The site on this target, a YgiT-type zinc finger domain-containing protein from Lentisphaerota, poses a mixed chemical problem. A cysteine-bearing loop, acidic side chains, an exposed strand edge and a hydrophobic patch lie close together, so a binder meets charge, backbone polarity and nonpolar surface within a small area.

The target sequence is: MICDNCGKNRAFKRKMTHSYGKGKNLVLIENIPVIDCPDCGEQVLTSDTLKEIENIRKGGDKQLKQRFIPVAQFA

The starting nanobody is: QVQLQESGGGLVQAGGSLRLSCAASERTSDLSNMGWFRQAPGREREFLAQINWSTGTTYYAESVKDRTTISRDNAKNTVYLEMNNLNADDTGIYFCAAKQYLSNGWGIKVIYWGQGTQVTVSS

Residues are numbered sequentially along each chain, without an antibody numbering scheme. Every structure and every effect on binding described here is computed, and none is measured.

The nanobody's CDR3 runs alongside the target strand containing Gln43 to Leu45, while CDR2 and the framework meet the target loop around Asp4 to Gly7. Each mutant is made from, and compared with, the best design so far, called the template.

## Mutant 1: Lys99 and Tyr112

Changing Lys99 to Ala and Tyr112 to Ser, both in CDR3, is predicted to impair binding severely. In the template, Lys99 forms salt bridges with target Asp4 and Glu42 and rests against Val44, while Tyr112 touches target Ser47. The mutant cannot be placed reliably on the target. Lost charge pairing is a plausible cause, but the two mutations cannot be separated.

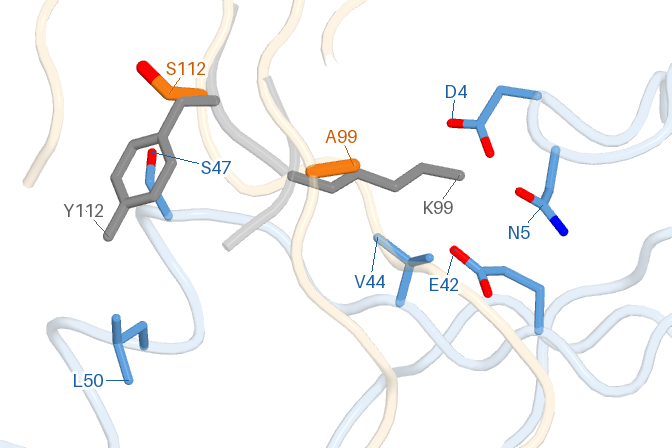
Lys99 to Ala and Tyr112 to Ser, overlaid on the template's pose near target Asp4, Glu42 and Ser47, with old side chains gray, new ones orange and target residues blue. These views use one predicted model apiece and draw its polar contacts as dashes; the description keeps to bonds found in a majority of the models.

## Mutant 2: Lys99

Lys99 to Phe, on its own, ranks far lower. No trustworthy binding mode emerges. Phenylalanine offers ample nonpolar surface for target Val44 but no charge for Asp4 and Glu42, which suggests that bulk cannot replace the lysine's amino group.

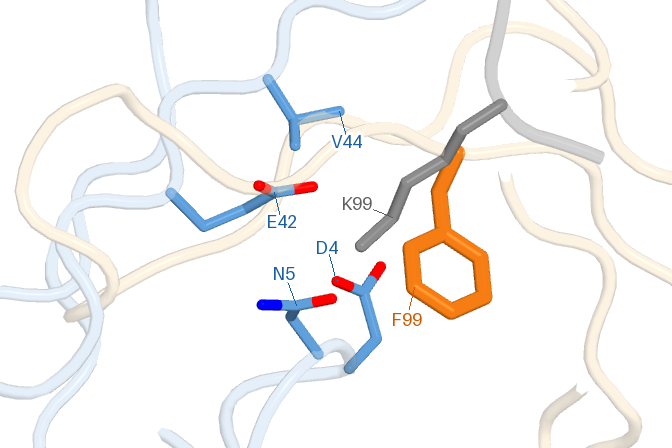
Lys99 to Phe, overlaid on the template's pose beside target Asp4, Glu42 and Val44.

## Mutant 3: Ile111

Ile111 to Ala in CDR3 is expected to hurt badly. The isoleucine lies against target Val44, and its backbone hydrogen-bonds to the backbones of Leu45 and Ser47. Alanine could in principle make the same bonds, yet the complex becomes uncertain. The larger side chain probably helps hold this segment in place.

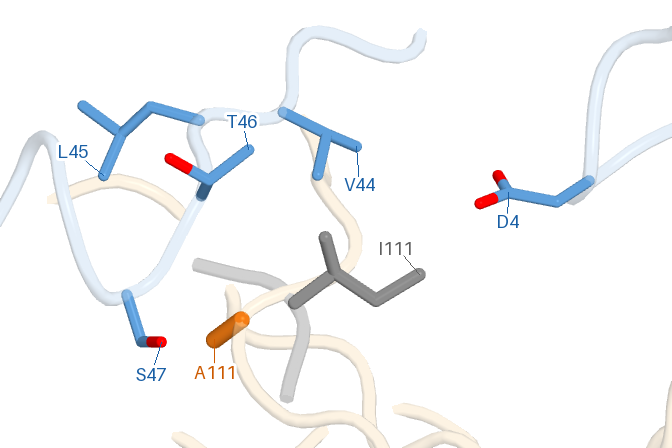
Ile111 to Ala, overlaid on the template's pose near target Val44, Leu45 and Ser47.

## Mutant 4: Leu102 and Tyr112

The CDR3 mutant combining Leu102 to Tyr with Tyr112 to His is inferior by the score. Leu102 sits on the target's hydrophobic Leu45 and Leu50, where a rigid ring with a hydroxyl may fit poorly, and histidine alters the contact with target Ser47. With no dependable pose, either mutation could be responsible.

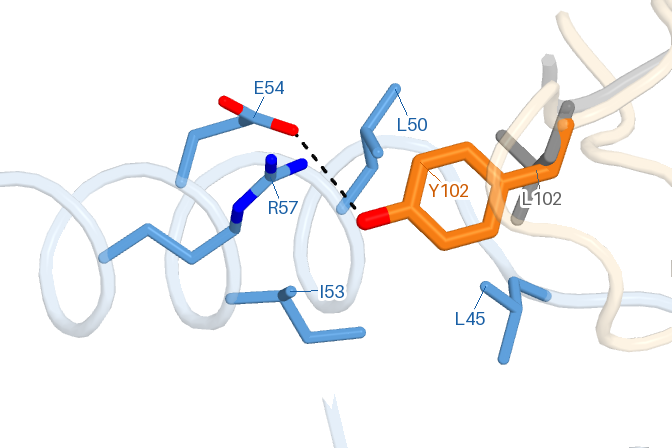
Leu102 to Tyr, with target Leu45, Leu50, Ile53 and Arg57.

## Mutant 5: Tyr59 and Asn104

Tyr59 to Phe in CDR2, together with Asn104 to Leu in CDR3, is predicted to improve binding. Phe59 gives up the hydrogen bond to the target's Cys6 backbone and lies against Asn5 and Cys6. Asn104 has no lasting partner, whereas Leu104 reaches target Arg57, whose side chain has a nonpolar stem.

Elsewhere, binder Phe47, Trp106 and Ile111 pick up target Gly7, Ser19 and Asp4, respectively, and binder Val110 leaves Thr46. This comparison alone does not apportion the gain. The mutant becomes the template, carrying both mutations.

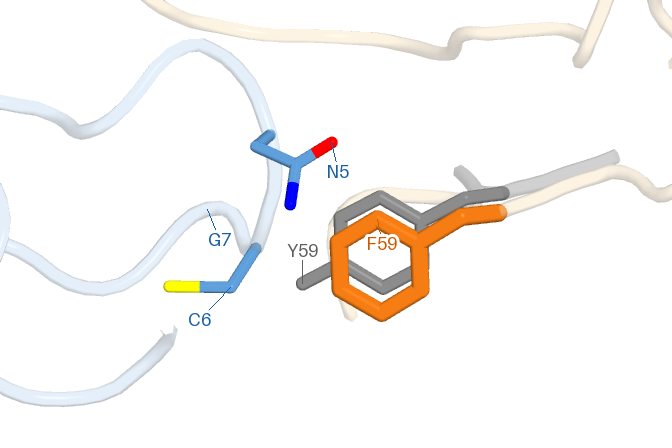
Tyr59 to Phe, beside target Asn5, Cys6 and Gly7.

## Mutant 6: Leu104

Leu104 to Ile ranks about level with the template. Isoleucine keeps the contact with target Arg57 and also touches Tyr20, without a net benefit. The position seems to accept either branched hydrophobic shape, and the template retains leucine.

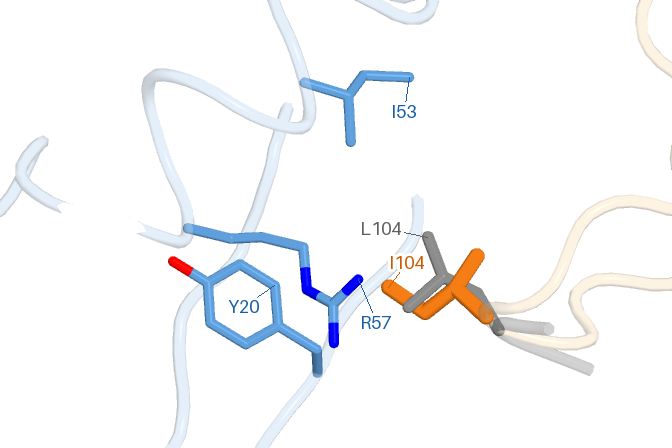
Leu104 to Ile, among target Tyr20, Ile53 and Arg57.

## Mutant 7: Ile111

Ile111 to Tyr ranks lower. Tyrosine keeps the contact with target Val44 and the backbone bond to Leu45, and adds hydrogen bonds to Asp4 and the Ser47 backbone. Binder Gln50 and Phe59 also gain contacts on the target loop, but Lys99 no longer lies snugly against Asp4 and binder Phe47 loses Gly7. The ring may disturb its neighbours' fit by more than the new bonds repay.

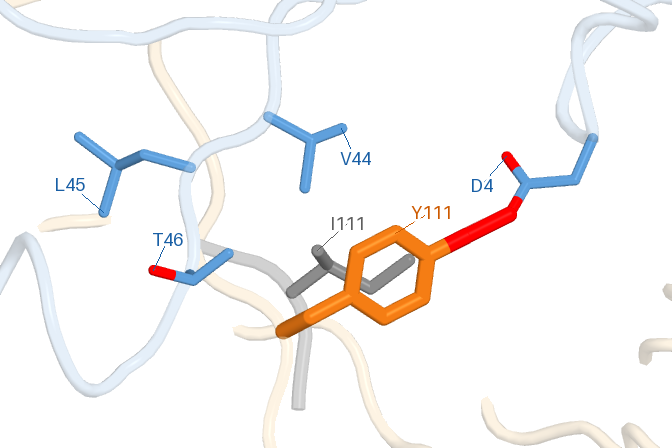
Ile111 to Tyr, near target Asp4, Val44 and Leu45.

## Mutant 8: Lys109

Lys109 to Trp in CDR3 is expected to hurt. Tryptophan preserves the backbone pairing with target Gln43 and Leu45 and still touches Glu42, but the salt bridge to Glu42 is gone. Binder Phe47 and Phe59 also lose target Gly7 and Cys6, respectively. Covering the carboxylate appears to be a poor substitute for pairing with it.

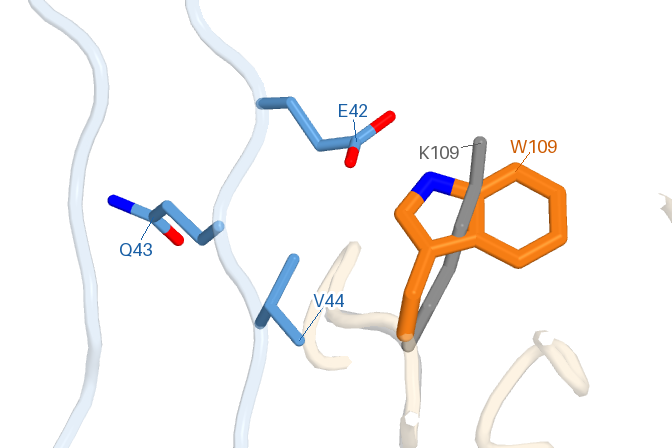
Lys109 to Trp, alongside target Glu42, Gln43 and Val44.

## Mutant 9: Leu104 and Tyr112

With Leu104 to Gln and Tyr112 to Arg, the design is far inferior by the score. Its position on the target is unresolved. Glutamine puts a polar amide where leucine meets target Arg57, and arginine replaces the ring at target Ser47 with a flexible cation. Either or both could account for the drop.

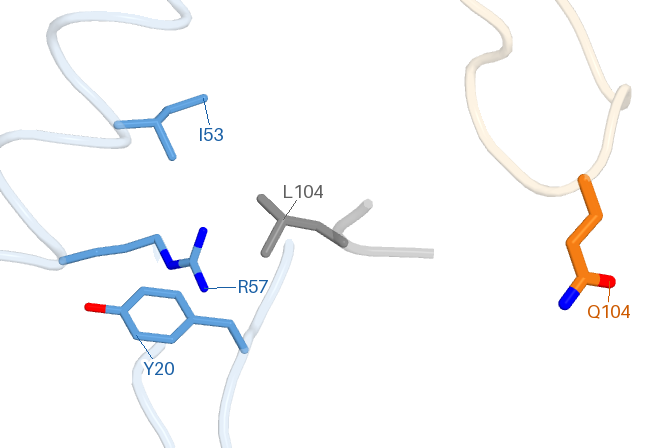
Leu104 to Gln, overlaid on the template's pose near target Tyr20, Ile53 and Arg57.

## Mutant 10: Lys99 and Ile108

Lys99 to Tyr with Ile108 to Val is predicted to impair binding greatly. The modelling settles on no convincing complex. Tyrosine cannot form the salt bridges to target Asp4 and Glu42, and valine shortens a CDR3 side chain that nestles among target Met16, His18 and Gln43 to Leu45. Mutant 2 suggests that losing the lysine could suffice, so the effect of valine remains unknown.

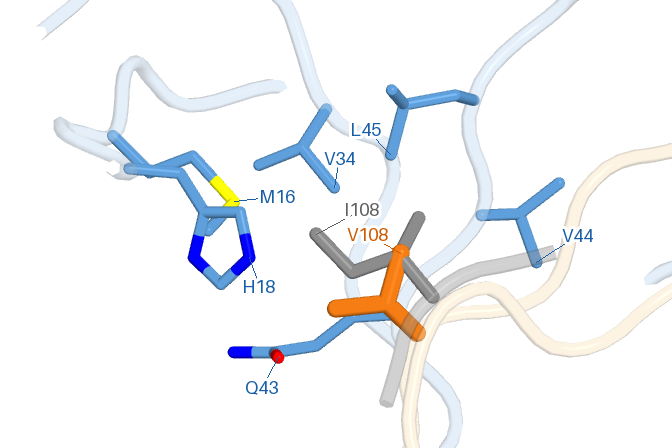
Ile108 to Val, surrounded by target Met16, His18, Val34, Gln43, Val44 and Leu45.

## Mutant 11: Val110

Val110 to Thr in CDR3 ranks lower. Valine contacts target Leu45, Ser47 and Leu50. The similarly sized threonine keeps Leu50 and hydrogen-bonds to the Leu45 backbone, but loses the other packing. Binder Lys99 and Ile111 also loosen against target Asp4, and binder Phe47 leaves Gly7. A methyl group probably suits this leucine-lined spot better than a hydroxyl.

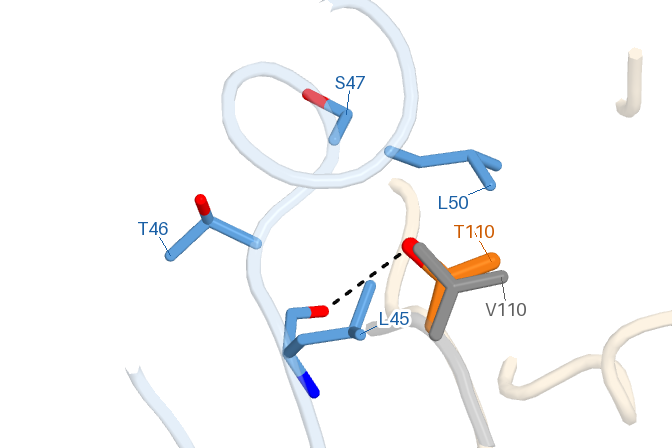
Val110 to Thr, next to target Leu45, Ser47 and Leu50.

## Mutant 12: Lys99

Lys99 to Leu is expected to hurt a great deal. Leucine mimics part of the lysine's hydrocarbon stem, but yields no credible binding mode. Every replacement tried here is neutral and fares badly, pointing to a need for positive charge between target Asp4 and Glu42.

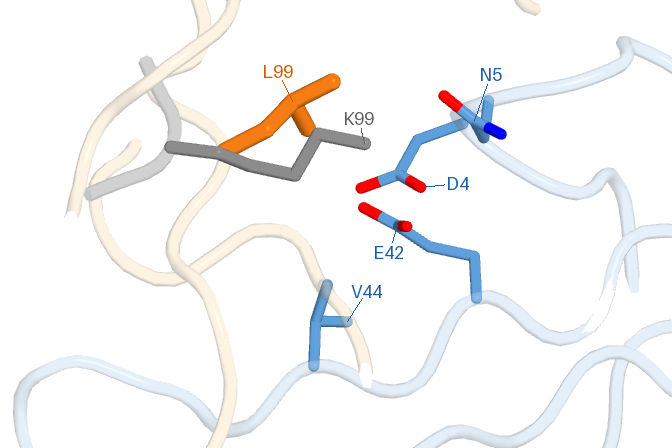
Lys99 to Leu, overlaid on the template's pose beside target Asp4, Glu42 and Val44.

## Mutant 13: Leu104

Leu104 to Ser is inferior by the score. Serine makes no sustained contact, so the grip on target Arg57 goes. Nearby, binder Trp106 exchanges its interactions with target Ser19 for a hydrogen bond to His18, and binder Ile108 loses His18. A sizeable hydrophobic residue at 104 may thus both touch the target helix and steady the CDR3 tip.

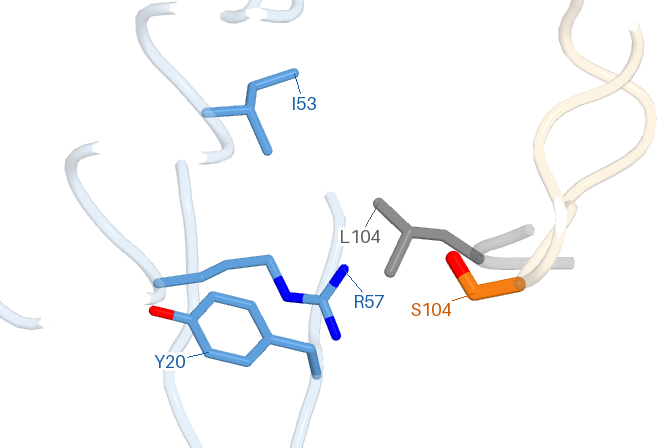
Leu104 to Ser, with target Tyr20, Ile53 and Arg57.

## Mutant 14: Val110

Val110 to Trp ranks much lower. The prediction offers no reliable placement. The space by target Leu45, Ser47 and Leu50 is probably too tight for an indole. Taken with the threonine result, this suggests a position that needs to be both compact and nonpolar.

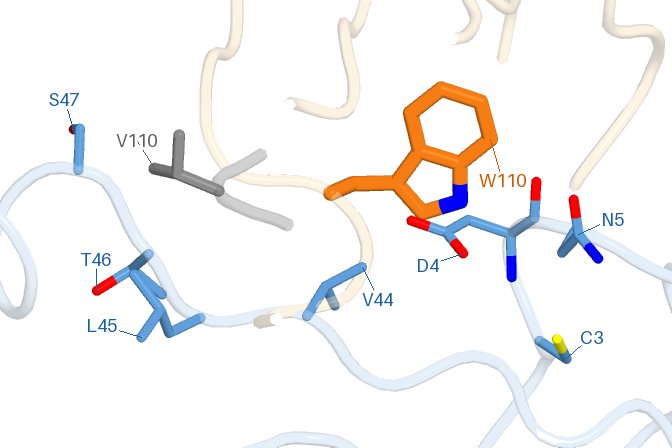
Val110 to Trp, overlaid on the template's pose near target Asp4, Val44, Leu45 and Ser47.

## Mutant 15: Ile111

Ile111 to Pro is predicted to impair binding sharply. The arrangement of the complex is left in doubt. Proline lacks a backbone NH and restricts the chain, likely disrupting the pairing with target Leu45. Like alanine, it also offers less side chain to target Asp4 and Val44.

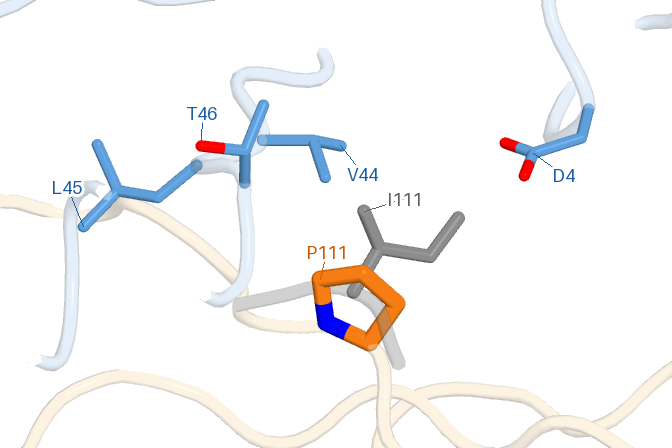
Ile111 to Pro, near target Asp4, Val44 and Leu45.

## Mutant 16: Phe59

Phe59 to Tyr is superior by the score. The ring stays against target Cys6 and gives up Asn5, while the restored hydroxyl hydrogen-bonds to the Cys6 backbone, a likely source of the gain. This mutant becomes the template. It differs from the starting design only by Asn104 to Leu, so that mutation can now take the credit for the advance in mutant 5.

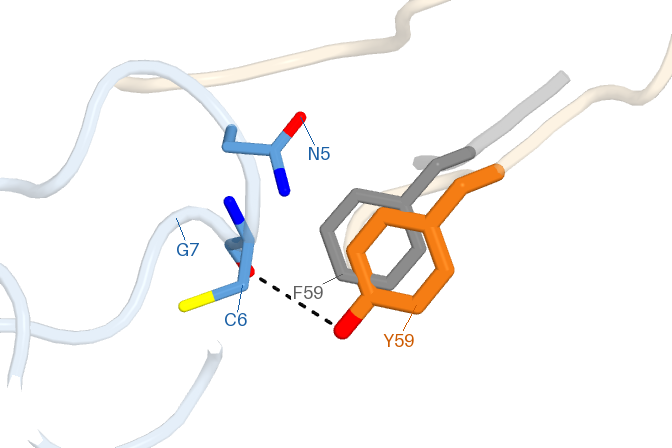
Phe59 to Tyr, beside target Asn5, Cys6 and Gly7.

## Mutant 17: Trp53

Trp53 to Ile in the binder's CDR2 is expected to help. Neither side chain has a persistent contact with the target, so the contacts do not explain the result. The mutation is carried into the template.

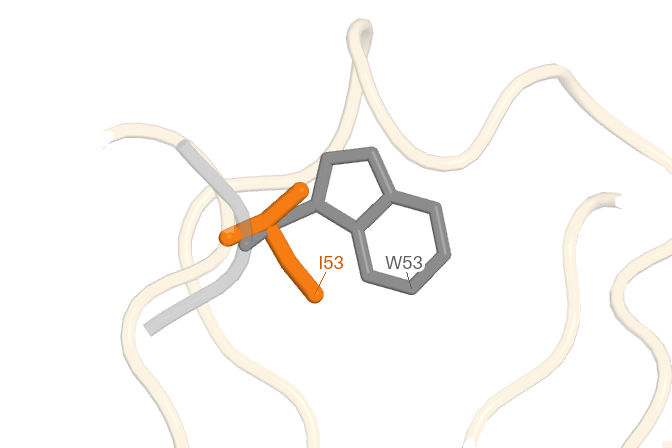
Binder Trp53 to Ile, with no target residue close enough to be drawn.

## Mutant 18: Tyr59 and Leu102

Tyr59 to Phe combined with Leu102 to Gly ranks lower. Phe59 still touches target Cys6 but drops the hydrogen bond, and Gly102 loses target Leu45. Binder Leu104 shifts from target Arg57 to Leu50 and Ile53. Binder Gln50 gains packing with target Asn5, while binder Phe47 loses Cys6 and Trp106 loses its bond to the Ser19 backbone. Mutant 16 already argues against phenylalanine, so the cost of glycine itself is uncertain.

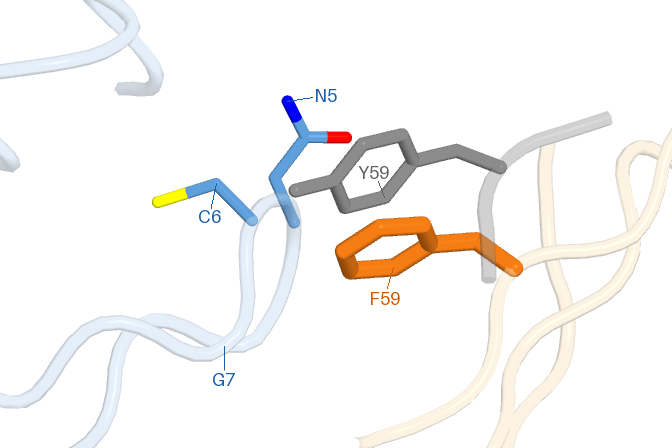
Tyr59 to Phe, with target Asn5, Cys6 and Gly7.

## The resulting design

The best design is mutant 17, which differs from the start by Trp53 to Ile and Asn104 to Leu. It ranks far higher than the starting nanobody, and its interface is predicted with moderate confidence.

Its sequence is: QVQLQESGGGLVQAGGSLRLSCAASERTSDLSNMGWFRQAPGREREFLAQINISTGTTYYAESVKDRTTISRDNAKNTVYLEMNNLNADDTGIYFCAAKQYLSLGWGIKVIYWGQGTQVTVSS

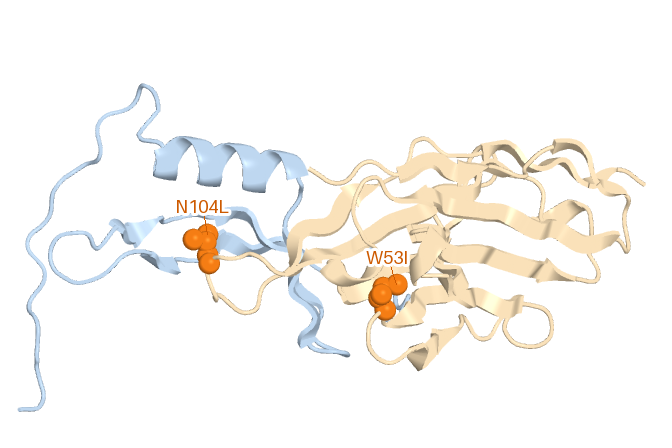
The whole final complex, with the target pale blue, the binder pale orange and the side chains that differ from the start as orange spheres.

## What the target wants

The predictions favor a CDR3 that pairs its backbone with target Gln43 and Leu45 and presents positive charge to the acids. Binder Lys99, bridging target Asp4 and Glu42, tolerates none of the neutral replacements tried, and Lys109 is preferred to tryptophan opposite Glu42. Between and beside these sit closely fitted hydrophobic residues: a compact valine at binder 110 against target Leu45 and Leu50, and isoleucine at 111 against Val44.

At the edges, the predictions favor leucine or isoleucine at binder 104 by target Arg57, and tyrosine at 59 to bond with the Cys6 backbone. Isoleucine is preferred to tryptophan at binder 53 for reasons that remain unclear. Binder Trp106 and Ile108 make broad contacts around target His18, and Leu102 and Tyr112 touch target Leu45 and Ser47, respectively. Keeping them is reasonable, although none is mutated on its own.

The changes to avoid are removing either lysine's charge, putting polarity or bulk at 110, using alanine, proline or tyrosine at 111, and placing a small polar residue at 104. In these models, a new hydrogen bond does not make up for disturbed packing.